# Mutating an antibody Fv against a cupin protein

The target was a quercetin dioxygenase-like cupin family protein from Paracandidimonas soli.

Target sequence: MKSISKLLGILGLAALVPLAQAYDSSKGDFLLQADQLQWEASAKTQRQLVHEDSAYRVKTVRLRIPPNTDLPPHGVKNGYFIATVISGTLQVGFGKTFEDGGLKTLPPGGVFSHPDSQEHYARTGAEPVVLQVTIIEGEKPEQRHAH

Starting Fv: VH: DVQLQESGPSLVKPSQTLSLTCSVTGDSVTTGMWSWIRKFPGNRLEYMGYVDYSGDSDYNPSLKSRISITRDTSKNQYYLDLNSVTTEDTATYYCANLNNFYWGQGTLVTVSA VL: DIVLTQSPATLSVTPGNSVSLSCRASQSVNKTLHWYQQKSHESPRLLIKYATQRHSGIPSRFSGSGSGTDFTLSINSVETEDFGMYFCQQGLELPRTFGGGTKLEIK

Co-folded model of the target and the binder:
């Protein structure tokens, strides 16, 4: 009677506030529906903050790359990322110079990464591409912990 | 504790180039999107453009070929150059990172003979 | 460009009363609309982000509502420090665009 419908409505509303509030890990649980995330313009792309936890040094975002778009070489600094194609087909290449001949086709479900000493570039065709990217910040020398 | 601070001339003559610097502390200009915004007398705000994490720039079509936004990663600074200014370019200029809601304090630039 | 139309242009209010400021977008921005306060000679101060989320340190008398094209900033029991300019700003598309502002002034 009370609460479950109100709680779900409240939780849905609260889950739509990811950029304004740090994730409250006191409960440990996390669940978001795709329509609870907010797109915001970020240079040539739009992005959604999916989740962030500073204690684990991890951030997950979704990026929407518009159709017919070239993204110049870039990468993470002192860290790791892994990217998965959620929708659309991405062309991705590796290197610090954009070379058409280096592009590889990566349909949905495809995954790519590279060391932080390397960069990647990308291209979309007639359809937009959505990626999910998880970024893990590398340890600083004085903060390193072995697993 | 991220701070953005504009610097540059407060007076520029018509037909000259307006050049401003944004000094960034507490975050790196090599990540995200770094913008310039201006507020005209009469309180109209205009988004001017950005330089991004890769060093690429894009501009409001209203400013088209007159504007350049660049960065210097070694100084952690980014810059505005606005060519061929007129008195209509008199405004308060802000550097900003709007994805994180960072604003500089603003600097008034007057264009007059 | 997404045009943001704010109304009224000027709103005169006696301290203690409540007001609502309107921002209408020319096309949907979903919830990616932010509200700022700007007093003379200051940079914009973020009040509300993503239509409804009060920024850290903003008094609870400020609240935001809306989605799509129609947005409202509400100030319950206006205080003397609340007088100044209020702007909405959309973050969904580039160029970012701002409303023309509402001046909140003492009646």
């Amino acid at each position: 009677m009370k609460s479950i419908s109100k709680l779900l409505g409240i939780l849905g509303l609260a889950a739509l506030v990811p950029l304004a509030q740090a994730y409250d890990s006191s409960k440990g649980d996390f669940l978001l529906q795709a329509d609870q995330l907010q797109w915001e313009a970020s240079a040539k792309t739009q992005r959604q903050l999916v989740h962030e936890d500073s204690a684990y040094r991890v951030k997950t975002v979704r990026l929407r790359i518009p159709p017919n778009t070239d993204l110049p070489p870039h990468g993470v600094k002192n860290g790791y990322f892994i990217a998965t194609v959620i929708s659309g087909t991405l062309q991705v290449g590796f290197g610090k110079t954009f070379e058409d001949g280096g592009l590889k086709t990566l349909p949905p479900g495809g995954v790519f990464s590279h060391p932080d000493s390397q960069e990647h570039y990308a291209r979309t065709g007639a359809e937009p591409v959505v990626l999910q990217v998880t970024i893990i910040e590398g340890e600083k020398p004085e903060q390193r912990h072995a697993h | 504790d991220v701070q953005l601070q504009e610097s540059g001339p407060s007076l520029v003559k018509p037909s000259q180039t307006l050049s401003l610097t944004c000094s960034v502390t507490g975050d790196s200009v090599t990540t995200g999107m770094w913008s310039w915004i201006r507020k005209f007398p009469g309180n109209r705000l205009e988004y001017m453009g950005y330089v991004d994490y890769s060093g690429d720039s894009d501009y409001n079509p209203s400013l088209k070929s007159r504007i350049s936004i660049t960065r210097d990663t070694s100084k952690n600074q980014y810059y505005l150059d606005l060519n061929s200014v007129t008195t209509e370019d008199t405004a308060t200029y802000y550097c900003a990172n709007l994805n994180n809601f960072y604003w500089g304090q603003g600097t008034l630039v007057t264009v007059s003979a | 460009d997404i045009v943001l139309t704010q109304s009224p242009a000027t709103l005169s209010v006696t301290p203690g009363n409540s007001v609502s400021l309107s921002c209408r977008a020319s096309q949907s921005v979903n919830k990616t609309l932010h509200w700022y306060q700007q007093k003379s000679h200051e940079s914009p101060r973020l009040l509300i982000k993503y239509a409804t989320q009060r920024h850290s340190g903003i008094p609870s008398r400020f609240s935001g509502s809306g989605s799509g094209t129609d947005f409202t900033l509400s100030i319950n029991s206006v205080e003397t420090e609340d007088f100044g300019m209020y702007f909405c700003q959309q973050g969904l598309e580039l160029p970012r665009t701002f409303g023309g502002g509402t001046k909140l002034e003492i009646k």

The site centred on the largely β-strand stretch from Q38 to L49, where acidic E40 preceded the small A41, S42 and A43 and the basic K44 and R47. It extended to neighbouring strands and loops, including K59, T69 to H74, K77 and E137.

Antibody residues carry VH or VL and are numbered sequentially along each chain; unprefixed residues are the target's. Every structure and change in binding described here was predicted rather than measured. Each mutant was built on, and compared with, the baseline, meaning the best design up to that point.

## VH T to E at position 30; VL Q to A at position 53 and G to K at position 91

This mutant scored level with the starting baseline and was not kept. VH E30 added a salt bridge to K77, while VL A53 gave up a hydrogen bond to the A20 backbone. VL K91, in CDR-L3, paired with E40 but sat near the like-charged R47, and in the shifted pose VL R96 lost its own E40 bridge. Gains and losses may have cancelled.

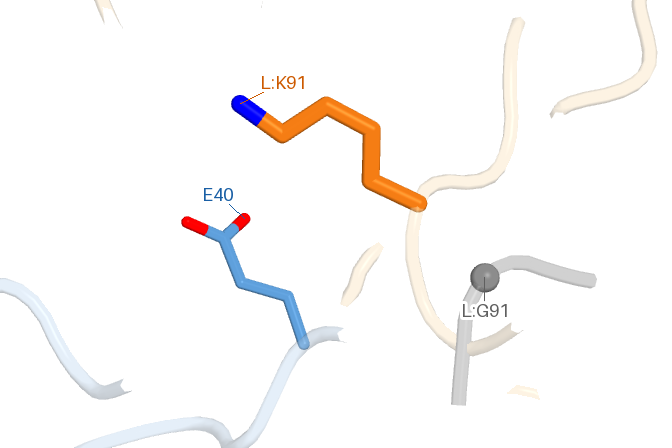
VL G to K at position 91 beside E40, with the old side chain gray, the new one orange and the target blue. The close-ups each come from a single predicted structure, whose polar contacts are dashed; some don't hold up in repeat predictions, and the text doesn't count them.

## VH T to K at position 30 and Y to F at position 53

The predicted effect was strongly negative. VH T30, in CDR-H1, had rested against K77, and VH Y53, in CDR-H2, against H74. Lysine beside K77 could have been repelled, but the mutant could not be placed reliably enough to tell.

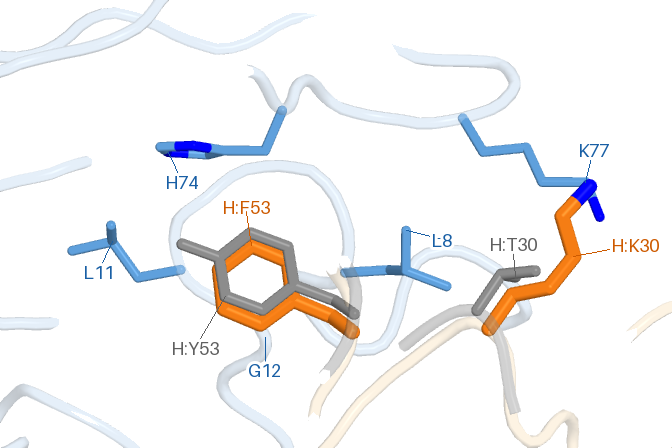
The mutations at VH positions 30 and 53, with H74 and K77.

## VH N to R at position 99; VL K to H at position 31

This pair scored far below the baseline. VH N99, in CDR-H3, had hydrogen-bonded to the A41 backbone, whereas VL K31 had only grazed Q38. No dependable structure emerged, though arginine may have been too long to preserve the backbone bond.

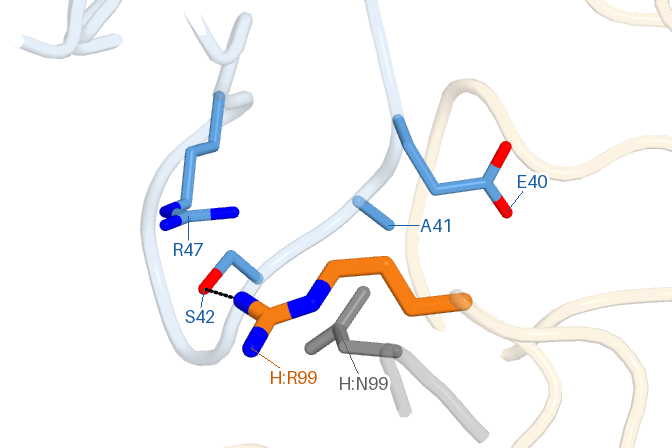
VH N to R at position 99, with E40, A41, S42 and R47.

## VL Q to K at position 53 and L to F at position 94

A large negative effect was predicted. VL Q53 had bonded to the A20 backbone, and VL L94, in CDR-L3, had covered A41 and A43. A ring might have crowded those alanines, but the new arrangement was uncertain.

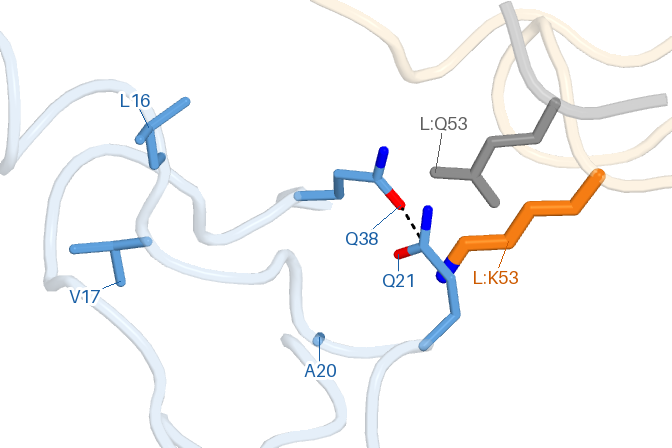
VL Q to K at position 53, with A20, Q21 and Q38.

## VH D to A at position 56 and N to S at position 99; VL L to G at position 94

The mutant scored far below the baseline, with no trustworthy pose. The original side chains had supplied a K44 salt bridge, an A41 backbone bond and packing on A41 and A43, respectively. Shortening all three plausibly removed too much support.

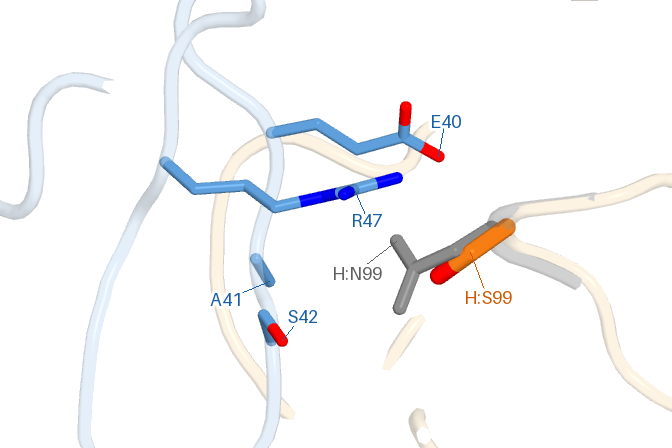
VH N to S at position 99, laid onto the baseline pose near A41, S42 and R47.

## VH Y to V at position 50 and Y to E at position 53

Here the predicted effect was negative. These CDR-H2 tyrosines had lain against A43 and H74. The new contacts were unresolved, but valine and glutamate would offer less packing surface.

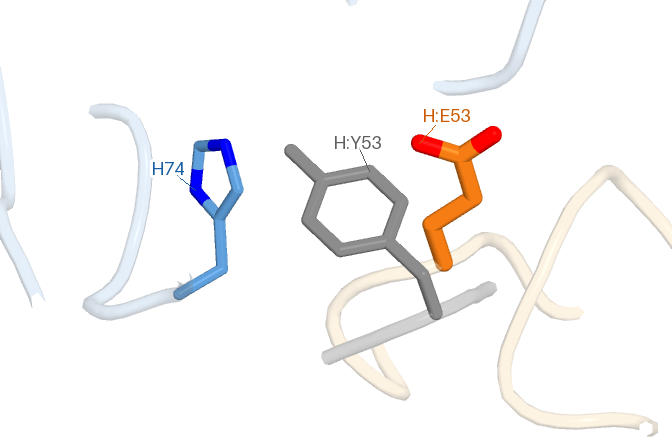
VH Y to E at position 53, laid onto the baseline pose beside H74.

## VL T to V at position 32 and Y to F at position 50

This mutant scored above the baseline and replaced it. Both mutations removed a hydroxyl. VL V32, in CDR-L1, lost threonine's bond to the W39 backbone but stayed against E40. VL F50, in CDR-L2, kept its Q38 contact and traded an E40 hydrogen bond for packing.

The pose shifted, adding a VH T30 bond to the G75 backbone and bringing VH T31 onto V76 and VH N99 onto R47. The benefit may have come from this resettling, and neither mutation could be credited alone.

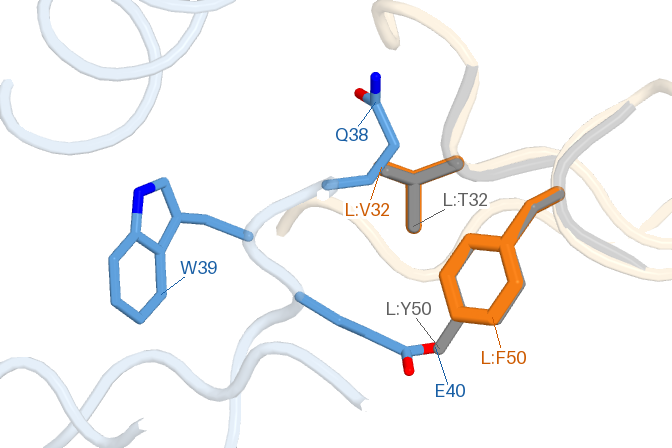
The mutations at VL positions 32 and 50 near Q38, W39 and E40, with the old binder laid onto the new pose.

## VH Y to F at position 50 and D to Q at position 56

The pair scored far below the new baseline and gave no reliable complex. VH Y50 had touched A43, and VH D56 had formed a salt bridge with K44. Neutral glutamine could not reproduce that charge pairing, one possible cause.

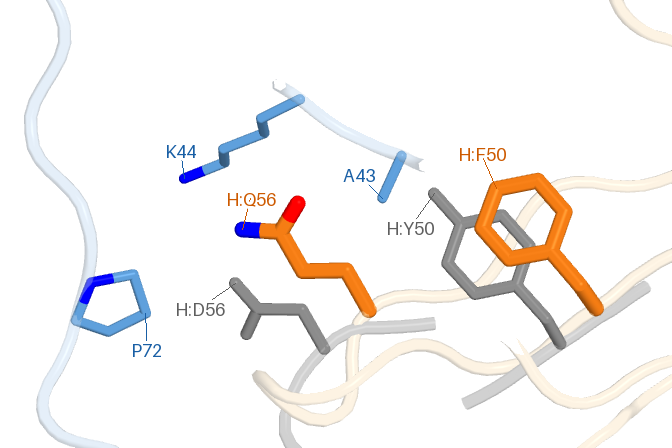
The mutations at VH positions 50 and 56, with A43, K44 and P72.

## VL F to Y at position 50, L to K at position 92 and R to K at position 96

The predicted effect was positive, and this mutant, still carrying VL V32, became the baseline. The restored VL Y50 hydrogen-bonded to E40 and packed against E40 and L49. In CDR-L3, VL K96 kept arginine's E40 salt bridge and A41 backbone bond, while VL K92 was as marginal as the leucine before it.

With another shift in pose, VH T30 left G75 and K77 for the P73 backbone, VH T31 met H74, and VH Y53 reached T45. A better overall fit may explain the gain, which no single mutation could claim.

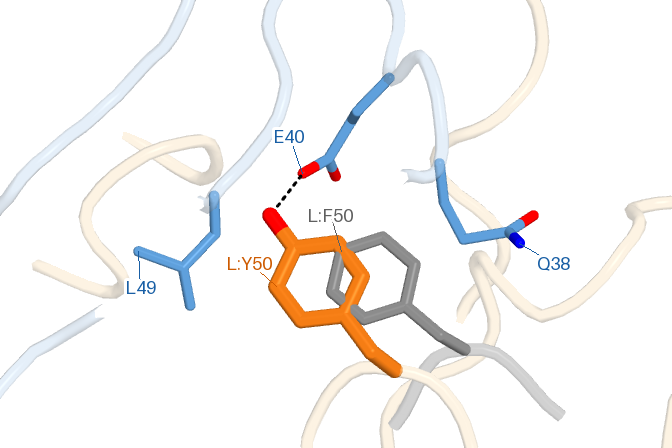
VL F to Y at position 50, with Q38, E40 and L49.

## VH D to N at position 27; VL E to K at position 93

This mutant scored far below the baseline. The two acids had only brushed K77 and A41, and their replacements made little or no contact. Elsewhere, VL Y50 lost its E40 packing while VH Y102 gained bonds to K59 and E137. The contacts did not explain so large a drop.

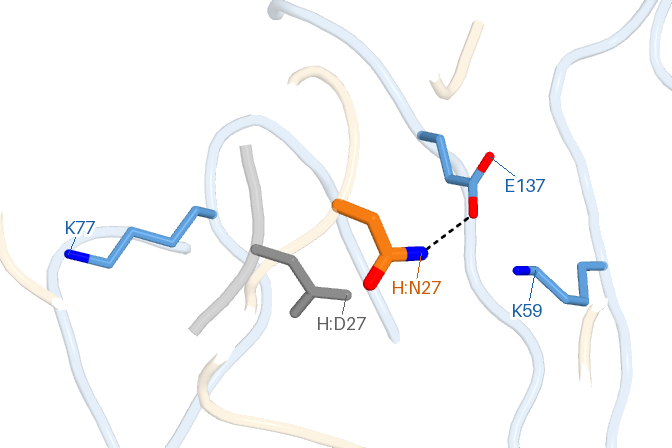
VH D to N at position 27, with K59, K77 and E137.

## VH T to V at position 30 and Y to E at position 53

A strongly negative effect was predicted. VH V30 touched H74 but lacked the hydroxyl to bond with the P73 backbone. VH E53 kept only L71 from the tyrosine's patch of T45, T69 and L71. CDR-H3 also lost hydrogen bonds to R47, suggesting that the disturbance spread.

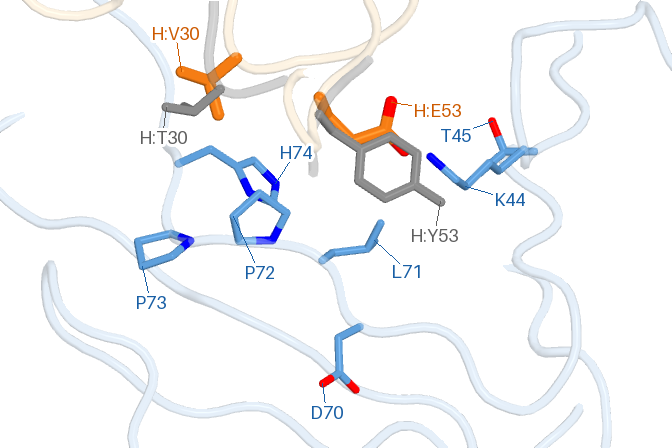
The mutations at VH positions 30 and 53, with T45, L71, P73 and H74.

## VH G to A at position 26; VL Y to V at position 50 and G to I at position 91

The trio scored far below the baseline, its placement uncertain. VH G26 had been peripheral, but VL Y50 had engaged E40 and L49, and VL G91 had bonded backbone to backbone with A41. Losing the ring or adding a branched side chain there may have been costly.

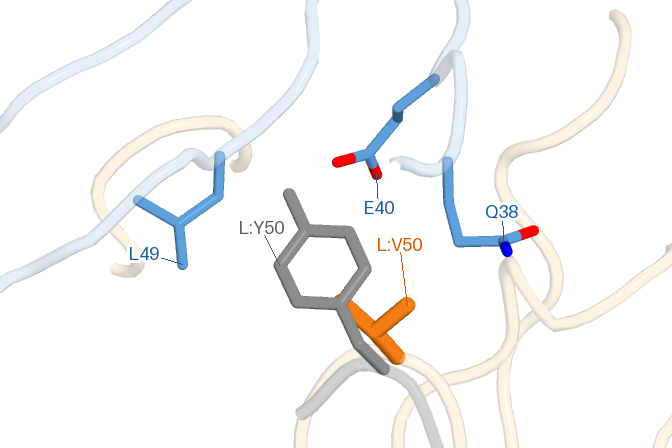
VL Y to V at position 50, laid onto the baseline pose near Q38, E40 and L49.

## VH Y to I at position 50 and Y to Q at position 53; VL H to W at position 34

The predicted effect was negative. VH I50 still covered A43 and added S42, while VH Q53 exchanged the tyrosine's packing for a bond to H74. VL W34 leaned on E40 where histidine had hydrogen-bonded to it. VH N99 lost its bonds to A41 and S42, and new bonds from VH D52 apparently did not compensate.

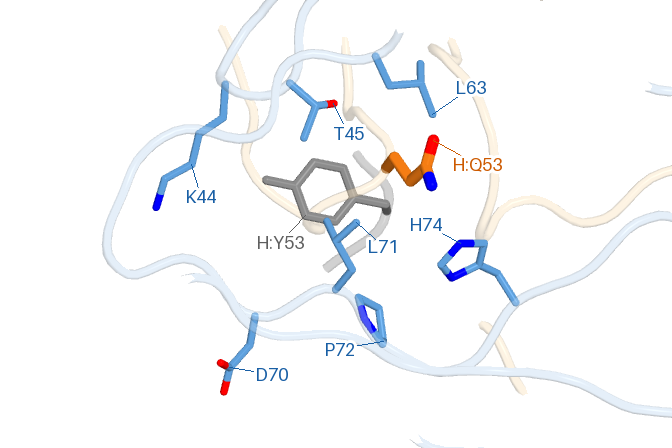
VH Y to Q at position 53, with T45, L71 and H74.

## VH G to Y at position 26 and M to I at position 33; VL L to W at position 94

These mutations together scored far below the baseline. In CDR-H1, VH Y26 reached K140 and VH I33 retained methionine's contacts with S42 and A43. VL W94 kept A41 but lost A43, and the VH T30 bond to P73 disappeared. The bulkier residues may have unsettled the fit.

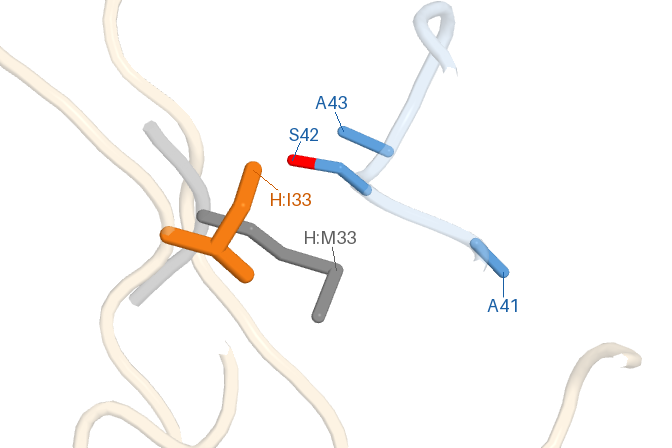
VH M to I at position 33, with A41, S42 and A43.

## VH N to D at position 100; VL N to T at position 30 and V to F at position 32

The mutant scored below the baseline. VH D100, in CDR-H3, turned hydrogen bonds with R47 and K59 into salt bridges, VL T30 bonded to Q38, and VL F32 spread from E40 onto Q38 and W39. However, VL H34 lost its E40 bond and VH T30 its P73 bond, which perhaps outweighed those additions.

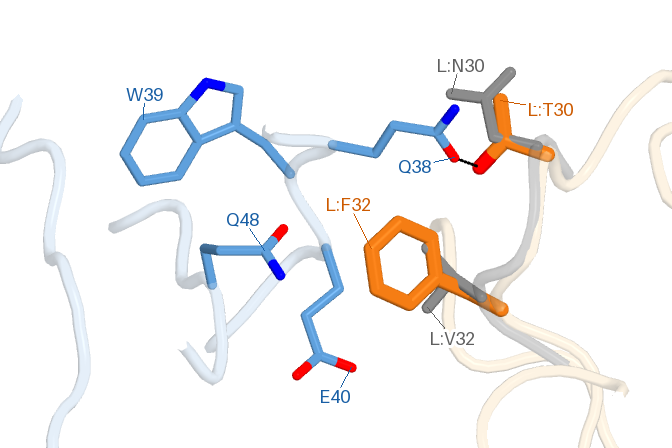
The mutations at VL positions 30 and 32, with Q38, W39 and E40.

## The resulting Fv

The best design carried three VL mutations: T to V at position 32, L to K at position 92 and R to K at position 96. It scored far above the start, and its interface was predicted with moderate confidence.

Its sequence: VH: DVQLQESGPSLVKPSQTLSLTCSVTGDSVTTGMWSWIRKFPGNRLEYMGYVDYSGDSDYNPSLKSRISITRDTSKNQYYLDLNSVTTEDTATYYCANLNNFYWGQGTLVTVSA VL: DIVLTQSPATLSVTPGNSVSLSCRASQSVNKVLHWYQQKSHESPRLLIKYATQRHSGIPSRFSGSGSGTDFTLSINSVETEDFGMYFCQQGKELPKTFGGGTKLEIK

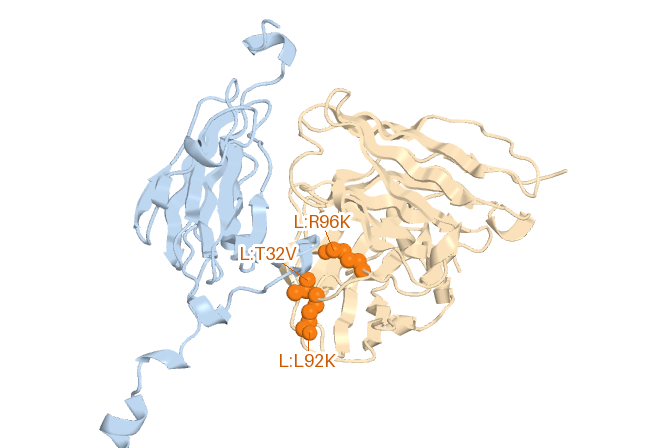
The whole complex, with the target pale blue, the binder pale orange and side chains differing from the start as orange spheres.

## What this target wants from a binder

The predictions favored polar partners around E40: a positive charge at VL position 96 and hydrogen bonds from VL H34 and VL Y50, with compact VL V32 alongside. The A41 backbone was held by VL G91, VL K96 and VH N99, while VH M33, VH Y50 and VL L94 covered the small residues from A41 to A43. Farther along, the favored design offered acidic VH D52 and VH D56 to K44, neutral VH N100 to R47 and K59, aromatic VH Y53 to the L71 patch, and the VH T30 hydroxyl to P73.

The predictions disfavored mutants that replaced VH Y50, VH Y53, VH D56 or VH N99, or put glycine or an aromatic ring at VL position 94, although each such mutation came with others. Extra salt bridges brought no predicted gain when existing bonds to E40 were lost along the way.